# Nanobody substitutions against a bacterial protein-glutamate O-methyltransferase

The target is a bacterial protein-glutamate O-methyltransferase.

Target sequence: MFTKLYYDILTDLIYKNTGIVFDEKKKYFVENRVKEHMEELGISSLKEYIYRLKVDKNVLKDFISKITVNETYFYREYYHLKALARLVQTENFGYPVKVLSIPCSTGEEPYSIAIVLNEVLENPLKFEVVGVDIDRNALERAKEGIYGKRSVSKLPSEYLEKYFDETPDGRWRVKEILRRRVRFYEGNILDRLFMKGLGTFHYVFCKNLLIYFDDRARMQAINNLYDIMADGGYLFLGHAESVSRSSSLFEPVKIEGTILYRKAVEEEEDEW

Starting nanobody sequence: EVQLVESGGGLVQAGGSLRLSCVASGINISRHGMAWYRQPPGNERDWVATILFGMITYADSVKGRFTVSRDNAKNTLYLQMNSLEPEDTATYYCWDMNSRIWGQGTLVTVSS

This is the structural model for those sequences.
């Protein structure tokens, strides 16, 4: 059981490193994850644990990994994948089609995107998918590309057969044809320098992240996403998320029954 | 241990050219996303160009004048800078996206 003082220290440390706000409703969640991590380290004192977090970057990164939620699965929010498939056929950004998934968690979204793009374009060389997350343990699993039944339960069976190899222990590994087209990087959406270094993307999936930021961090994240999007590119948010406070940057567009956010392009007409 | 060492910086007149090199050790650059950044005097470090997969993207301010390439046999990333302008004056840094490691930087000064 944490005192309010220790909880405030831990949540401040999380905020400084991620921008994510934890309130008192999540205290039990944080306490359980800290207890688990302390047991793994053989540390019985919370004061010593906090000291270790401040002086050892690897302990800090493992803590950040412990407090991130990675509940995801293949073909989550299928209506977004349908919208992507339609847009890739109607928009002309040239090839390869470039997609960013941030946060990408354990990789189900980037690989789901790769399946859709391979089906639509019928050539894996015509697309590239980048996944970004702050959780390095999730990224290690994403790079391995091995998933259990729960993760793949929503995939059509023909795609599970086409794009995966069954492992001896009854799991599924993404085939090399897709893994070659997806790259994973550790990074923070709030790190302007890192984000710029990713280059430019036609489609950006940023789902279930902005809701955890305060207004300042959310605006910084939105600006960083805007800066790495091609003109006329599309931003995919979770159904409960919006960039309405940044309406000058993005135009809402209805595609396949869902709202996407298109990067606004200013064009000035000559005055006559 | 990942190490990136930039070289090739120096003083050049406006309109001139320079070729920067970034020699990598501890990684295979052919498998990595890599970038060039620059930090003008008194300013923040800013992005110049990225090579990721087989695609190269450039900041608008350098597009058409700068070219990124790499020599996998020498494990070296290059930045060819042509038609240099005084505003290109900066310390140039090589960056490995996979390891998040920076080089030490090489200074480019473009005189008017």
């Amino acid at each position: 059981m944490f005192t309010k003082l220790y909880y405030d220290i831990l949540t401040d440390l999380i905020y400084k490193n991620t921008g994510i706000v934890f309130d008192e409703k999540k205290k039990y969640f944080v306490e359980n994850r800290v207890k688990e991590h302390m047991e793994e380290l053989g540390i019985s004192s919370l004061k010593e644990y906090i000291y270790r977090l401040k002086v050892d970057k690897n302990v800090l990164k493992d803590f950040i990994s412990k407090i991130t939620v990675n509940e995801t699965y293949f073909y989550r929010e299928y209506y977004h994948l349908k919208a992507l498939a339609r847009l890739v056929q109607t928009e002309n950004f040239g090839y390869p089609v470039k997609v960013l998934s941030i946060p990408c968690s354990t990789g189900e979204e980037p690989y789901s995107i790769a399946i859709v793009l391979n089906e639509v374009l019928e050539n894996p060389l015509k697309f590239e998918v980048v996944g970004v997350d702050i959780d390095r343990n999730a990224l290690e699993r994403a790079k391995e590309g091995i998933y259990g039944k729960r993760s793949v339960s929503k995939l059509p069976s023909e795609y599970l057969e086409k794009y995966f190899d069954e492992t001896p222990d009854g799991r599924w590994r993404v085939k090399e044809i897709l893994r070659r087209r997806v790259r994973f990087y550790e990074g923070n959406i709030l790190d302007r320098l890192f984000m710029k270094g990713l280059g430019t993307f036609h489609y950006v999936f940023c789902k279930n992240l902005l809701i955890y930021f305060d207004d300042r961090a959310r605006m910084q994240a939105i600006n960083n996403l805007y800066d790495i999007m091609a003109d006329g590119g599309y931003l995919f948010l979770g159904h409960a998320e919006s960039v309405s406070r940044s309406s000058s940057l993005f135009e809402p567009v209805k595609i396949e029954g869902t709202i996407l956010y298109r990067k606004a392009v200013e064009e000035e007409e000559d005055e006559w | 241990e990942v190490q990136l060492v930039e070289s090739g910086g120096g003083l050049v007149q406006a309109g001139g050219s320079l070729r920067l090199s970034c020699v990598a050790s501890g990684i295979n650059i052919s498998r990595h996303g890599m970038a060039w950044y620059r930090q003008p005097p008194g300013n923040e470090r800013d992005w110049v160009a990225t090579i990721l997969f087989g695609m190269i993207t450039y900041a608008d301010s350098v597009k058409g004048r700068f070219t990124v390439s790499r020599d996998n046999a020498k494990n070296t990333l290059y930045l060819q800078m042509n038609s240099l302008e005084p505003e290109d004056t900066a310390t140039y840094y090589c960056w490995d996206m996979n390891s998040r490691i920076w080089g030490q930087g090489t200074l480019v000064t473009v005189s008017s």

Nothing here is measured: every structure and outcome is a computed prediction.

## Mutant 1

Q: Binder T57, in CDR2, only grazes target K98, G199 and T200. Is T57->N predicted to be affinity-enhancing, affinity-reducing or affinity-neutral?

A: Affinity-reducing, by prediction. N57 hydrogen-bonds to target K98 and rests on G199, but binder R45 and M55 lose their contacts with target L193 and P96, respectively. Those losses may outweigh the new bond. The starting design remains the incumbent, the best so far.

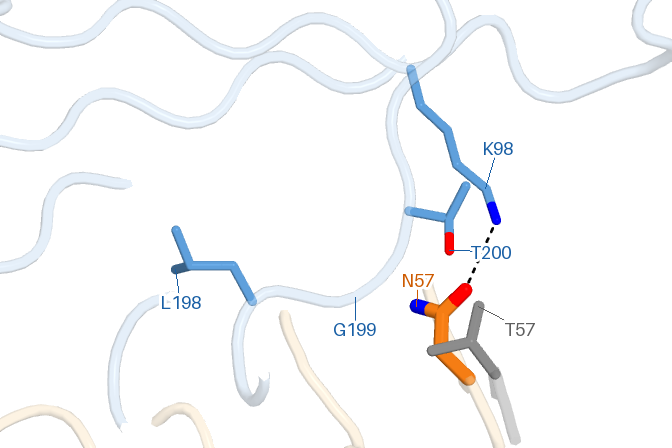
T57->N beside target K98, G199 and T200, with the old side chain gray, the new one orange and target residues blue. Dashes in these pictures mark polar contacts in a single prediction; only those that persist from model to model count as bonds in the text.

## Mutant 2

Q: Binder T57 lightly brushes target K98, G199 and T200. Can I order T57->V without worrying about losing binding?

A: No, predicted binding drops sharply, and the mutant has no reliable placement on the target. Valine resembles threonine in shape but has a methyl in place of the hydroxyl, so that polar group may matter here.

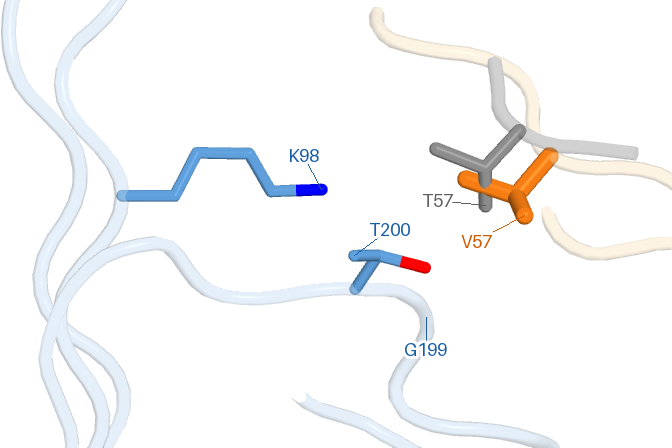
T57->V with target K98, G199 and T200.

## Mutant 3

Q: Binder T50, in CDR2, sits against target G197 and hydrogen-bonds to its backbone. What is the predicted effect of T50->V on binding?

A: Negative. The predicted loss is large, and no trustworthy complex emerges. Valine's side chain cannot form the hydrogen bond, which suggests that this bond helps anchor the nanobody.

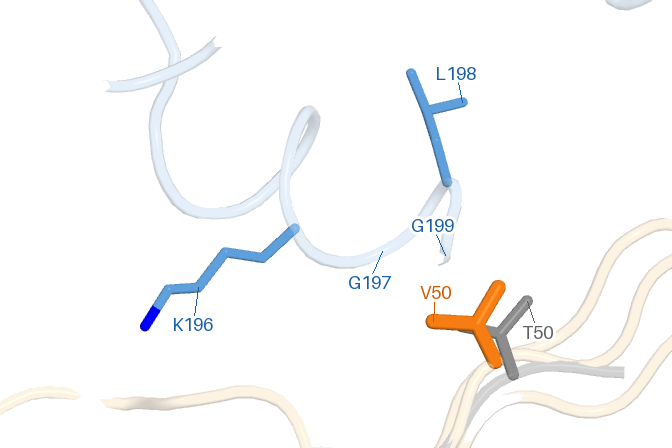
T50->V overlaid on the incumbent's pose, near target K196, G197 and L198.

## Mutant 4

Q: Binder T50 bonds to the backbone of target G197, while binder N98, in CDR3, leans on target Y185. Categorise T50->R/N98->S: affinity-enhancing, affinity-reducing or affinity-neutral?

A: Strongly affinity-reducing in the prediction. The pose is too uncertain for contacts to be read. Arginine may be too long for threonine's place, but this pair alone cannot show which substitution is responsible.

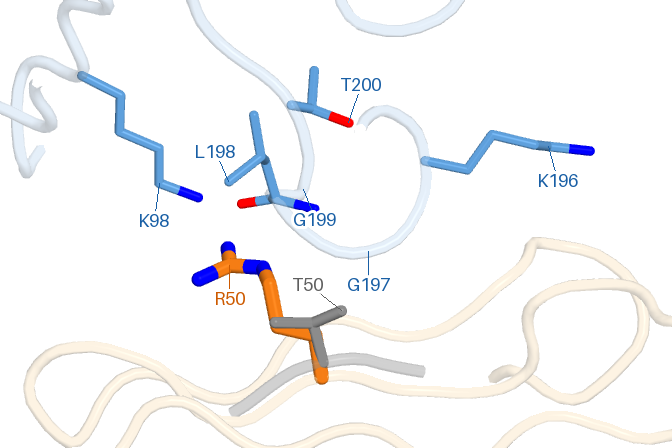
T50->R among target K98, K196, G197 and T200.

## Mutant 5

Q: Binder T50 hydrogen-bonds to target G197, and binder T57 skims target K98, G199 and T200. Can I order T50->I/T57->V and expect to keep binding?

A: No, binding is expected to fall steeply, with no dependable pose. Both hydroxyls give way to hydrocarbon, probably removing useful polar interactions. T57->V is already damaging alone, so the isoleucine's share is unclear.

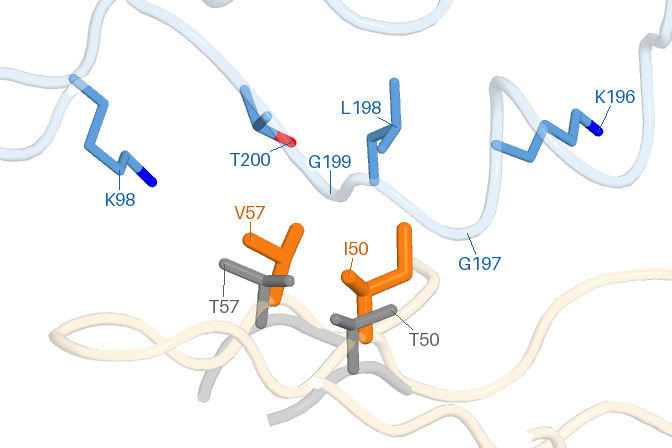
T50->I/T57->V overlaid on the incumbent's pose, near target K98, G197, G199 and T200.

## Mutant 6

Q: Binder T50 nestles against target G197, bonded to its backbone. How does T50->R alone affect predicted binding?

A: Negatively. The computed loss is large and the placement unreliable, so this substitution is enough to produce the kind of drop seen in mutant 4. Arginine can donate hydrogen bonds, but this spot seems to need a short polar side chain.

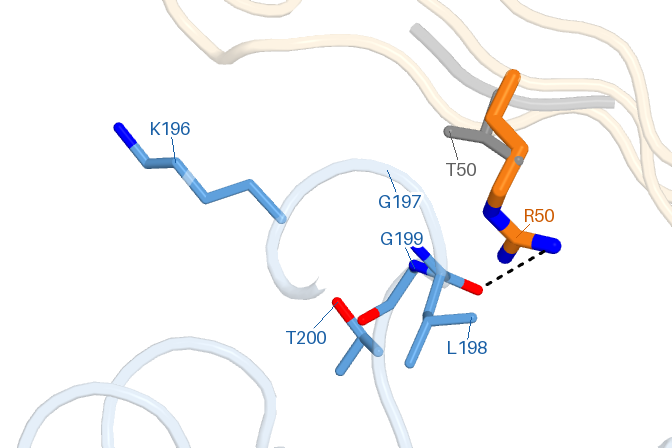
T50->R beside target K196, G197, L198 and G199.

## Mutant 7

Q: Binder M97, in CDR3, lies against target Y185 and L198. Is M97->L affinity-enhancing, affinity-reducing or affinity-neutral in the model?

A: Affinity-enhancing, as modelled. L97 keeps both contacts and adds target F194. Branched and less flexible than methionine, leucine probably fits this hydrophobic patch between strand and helix more snugly. M97->L is carried forward in the new incumbent.

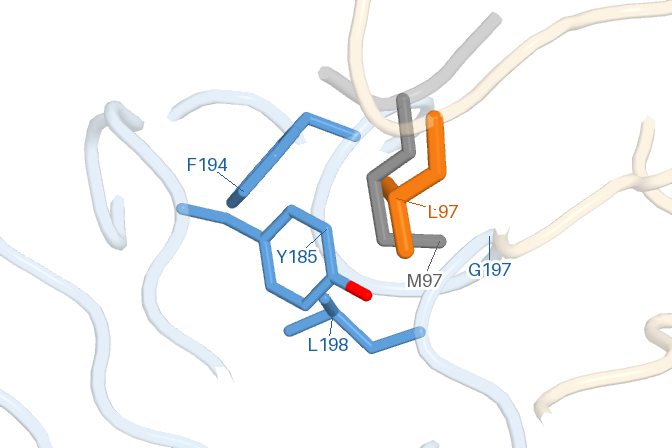
M97->L with target Y185, F194 and L198.

## Mutant 8

Q: Binder G33, in CDR1, scarcely reaches target Y185. Binder R100, in CDR3, forms a salt bridge with target D191, bonds to the E186 backbone and touches F194. Can I order G33->L/R100->F without risking binding?

A: No, predicted binding drops. L33 meets target Y185, and F100 lies against E186 and F194 without arginine's polar interactions. Binder L97 trades target Y185 and L198 for G197, which binder W95 loses. Either the missing polar bonds or the disturbed packing could be responsible.

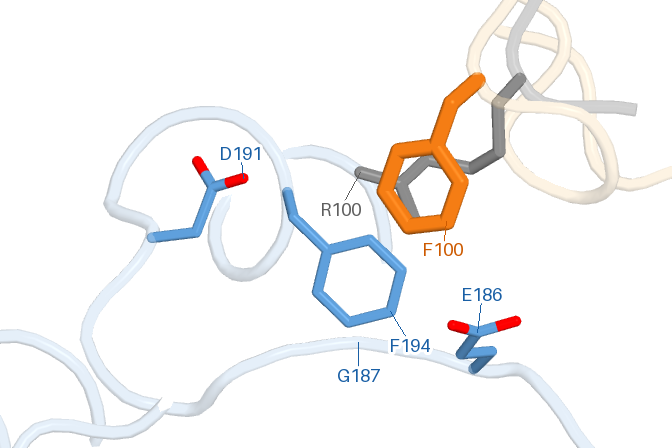
R100->F near target E186, D191 and F194.

## Mutant 9

Q: Binder R31, in CDR1, has no lasting target contact, while binder R100 engages target E186, D191 and F194. What is the predicted effect of R31->Y/R100->H on binding?

A: Positive, by prediction, and both substitutions join the incumbent. Y31 also lacks a stable contact. H100 keeps the E186 backbone bond and F194 contact but gives up the D191 salt bridge. Binder W102 gains target L193, and binder M55 leaves target P96. These contacts do not clearly explain the gain, and neither substitution can be credited alone.

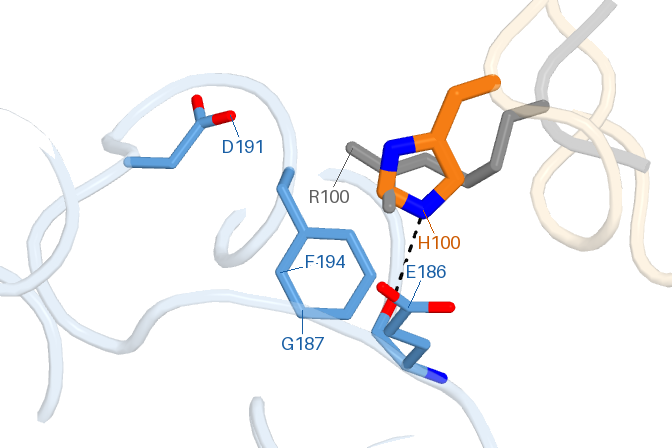
R100->H near target E186, D191 and F194.

## Mutant 10

Q: Binder G54, in CDR2, makes only glancing contact with target E128. Categorise G54->S: affinity-enhancing, affinity-reducing or affinity-neutral?

A: Predicted to be affinity-enhancing. S54 hydrogen-bonds to target E128, although binder W102 loses target L193. The likely benefit is a small donor placed within reach of the carboxylate, where glycine offers no side chain. The incumbent takes on G54->S.

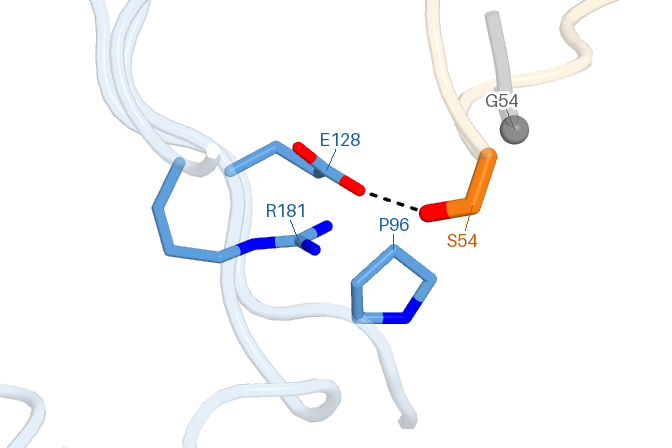
G54->S with target P96, E128 and R181.

## Mutant 11

Q: In CDR2, binder L52 rests on target Y185, and binder F53 on target E128 and R183. Can I order L52->F/F53->Y without worrying about losing binding?

A: No, a large drop is predicted. F52 contacts target V130, R183 and Y185. Y53 touches and hydrogen-bonds to R183 but leaves E128, and binder T57 loses target T200. The added bulk may shift the loop unfavorably despite the new contacts, though neither substitution is tested alone.

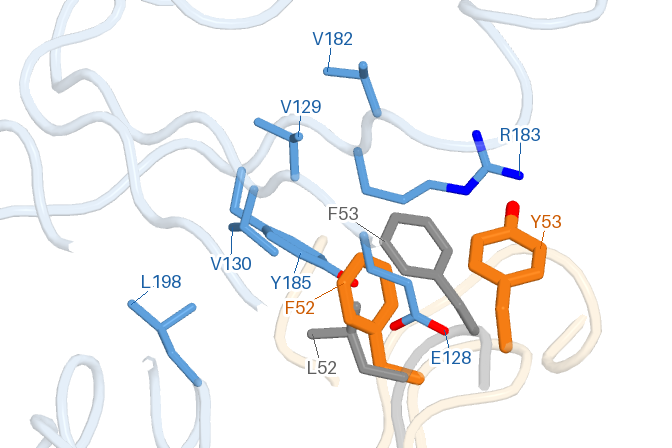
L52->F/F53->Y against target E128, V130, R183 and Y185.

## Mutant 12

Q: Binder L52 touches target Y185, while binder H100 contacts target F194 and bonds to the E186 backbone. What is the predicted effect of L52->Y/H100->R on binding?

A: Negative. The modelled loss is large. Y52 contacts target E128, Y185 and L198, bonding to the L198 backbone, and R100 restores the D191 salt bridge. Binder R45 gains target L193, but binder F53 and T57 lose target E128 and T200, respectively. Together with mutant 11, this suggests that an aromatic ring at 52 displaces CDR2, although the arginine may contribute.

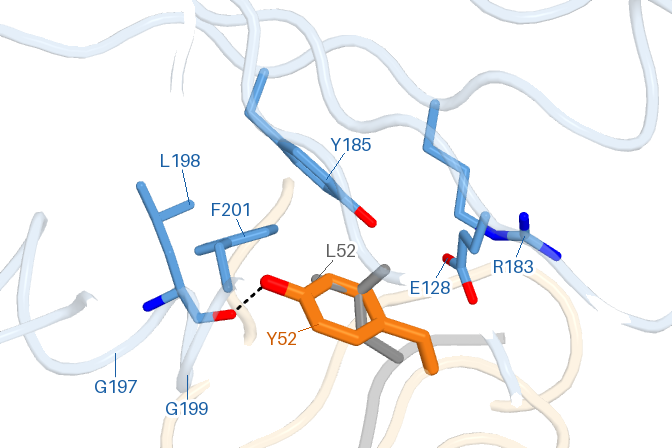
L52->Y among target E128, Y185 and L198.

## Mutant 13

Q: In the incumbent, binder T57 sits against target T200. Is T57->W expected to be affinity-enhancing, affinity-reducing or affinity-neutral?

A: Affinity-reducing, by a wide predicted margin. W57 spreads over target K98, G199 and T200. Binder S54 loses its bond to target E128, and binder M55 exchanges target F201 for P96. The large ring probably makes room for itself at its neighbors' expense.

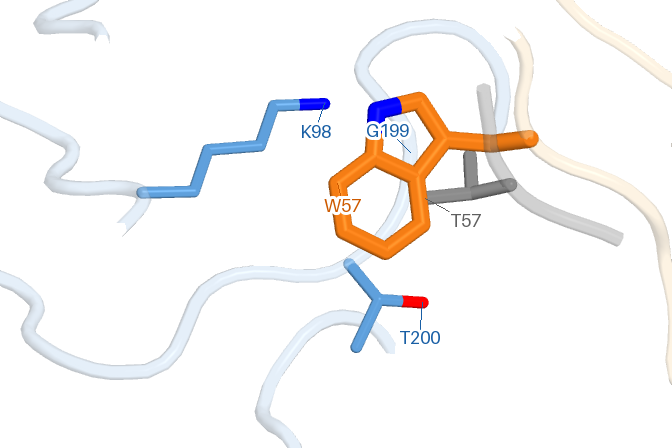
T57->W with target K98, G199 and T200.

## Mutant 14

Q: Binder N98 leans on target Y185. Can I order N98->S alone and expect to keep binding?

A: Yes, predicted binding holds about steady. The shorter S98 only brushes Y185, so asparagine's contact appears to contribute little. With no clear gain, the incumbent keeps N98.

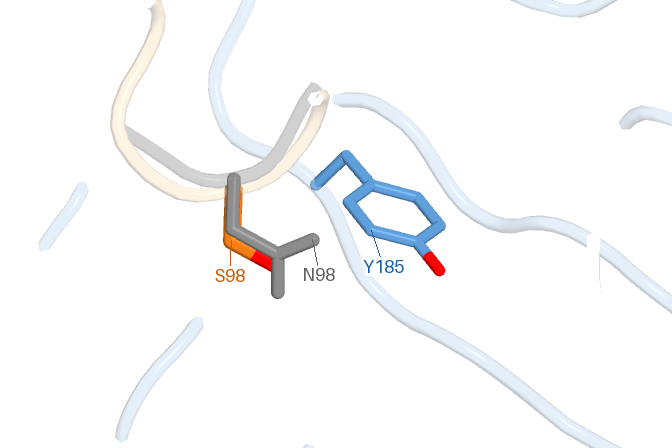
N98->S beside target Y185.

## Mutant 15

Q: Binder W95, in the framework, presses against target F194 and G197. How does W95->K affect predicted binding?

A: Negatively, in the model. K95 hardly reaches F194. Binder W47, T57 and L97 lose target G199, T200 and L198, respectively, while binder R45 and W102 gain target L193 and binder L52 gains L198. A flexible, charged lysine seems a poor replacement for a broad ring on this nonpolar surface.

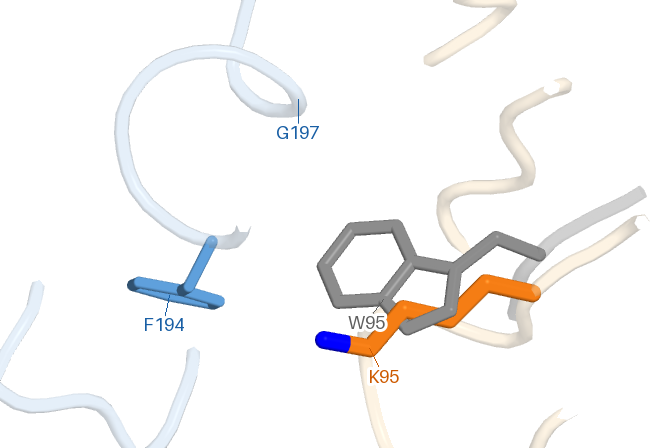
W95->K with target F194 and G197.

## Mutant 16

Q: Binder L97 is tucked against target Y185, F194 and L198. Categorise L97->D: affinity-enhancing, affinity-reducing or affinity-neutral?

A: Severely affinity-reducing, by prediction, with no credible docked arrangement. Aspartate would have to shed water to bury its charge in a hydrophobic patch, which probably explains the loss. The incumbent keeps L97.

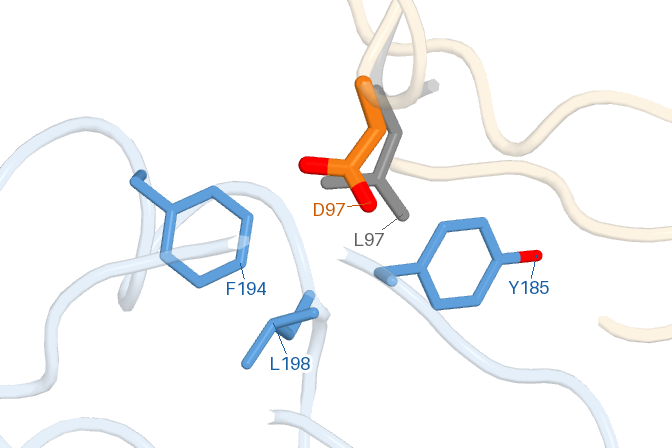
L97->D overlaid on the incumbent's pose, near target Y185, F194 and L198.

## What the target wants from a binder

The best design overall is mutant 10, which carries R31->Y/G54->S/M97->L/R100->H. It is predicted to bind far better than the starting nanobody, and its interface is modelled with confidence.

Final sequence: EVQLVESGGGLVQAGGSLRLSCVASGINISYHGMAWYRQPPGNERDWVATILFSMITYADSVKGRFTVSRDNAKNTLYLQMNSLEPEDTATYYCWDLNSHIWGQGTLVTVSS

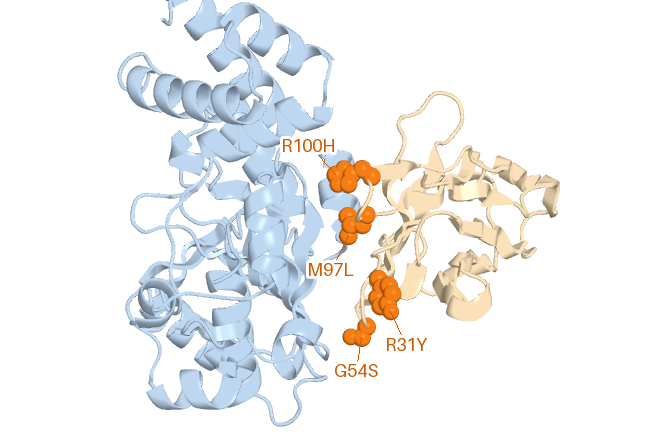
The whole final complex, with the target pale blue, the binder pale orange and the side chains of R31->Y/G54->S/M97->L/R100->H as orange spheres.

The predictions favor hydrophobic side chains of fitting size over target Y185, F194 and L198: leucine at binder positions 52 and 97, and tryptophan at 95. Around them, they favor small hydroxyl-bearing residues, with T50 bonding to the target G197 backbone, S54 bonding to target E128 and T57 resting on target T200.

Histidine at binder position 100, introduced together with Y31, keeps the bond to the target E186 backbone, and the D191 salt bridge appears dispensable. Position 98 accepts asparagine or serine. In the binder framework, Y37 bonds to the backbone of target L193 and G197, W47 covers K196 and G199, and the acidic E44 and D46 pair with the basic patch of R192 and K196, although no mutant tests these four.

The predictions disfavor valine or arginine at binder position 50, asparagine, valine or tryptophan at 57, lysine at 95 and aspartate at 97. Aromatic rings at 52 also look risky, though they appear only in paired substitutions. Extra contacts at one position tend not to help when they cost its neighbors their fit.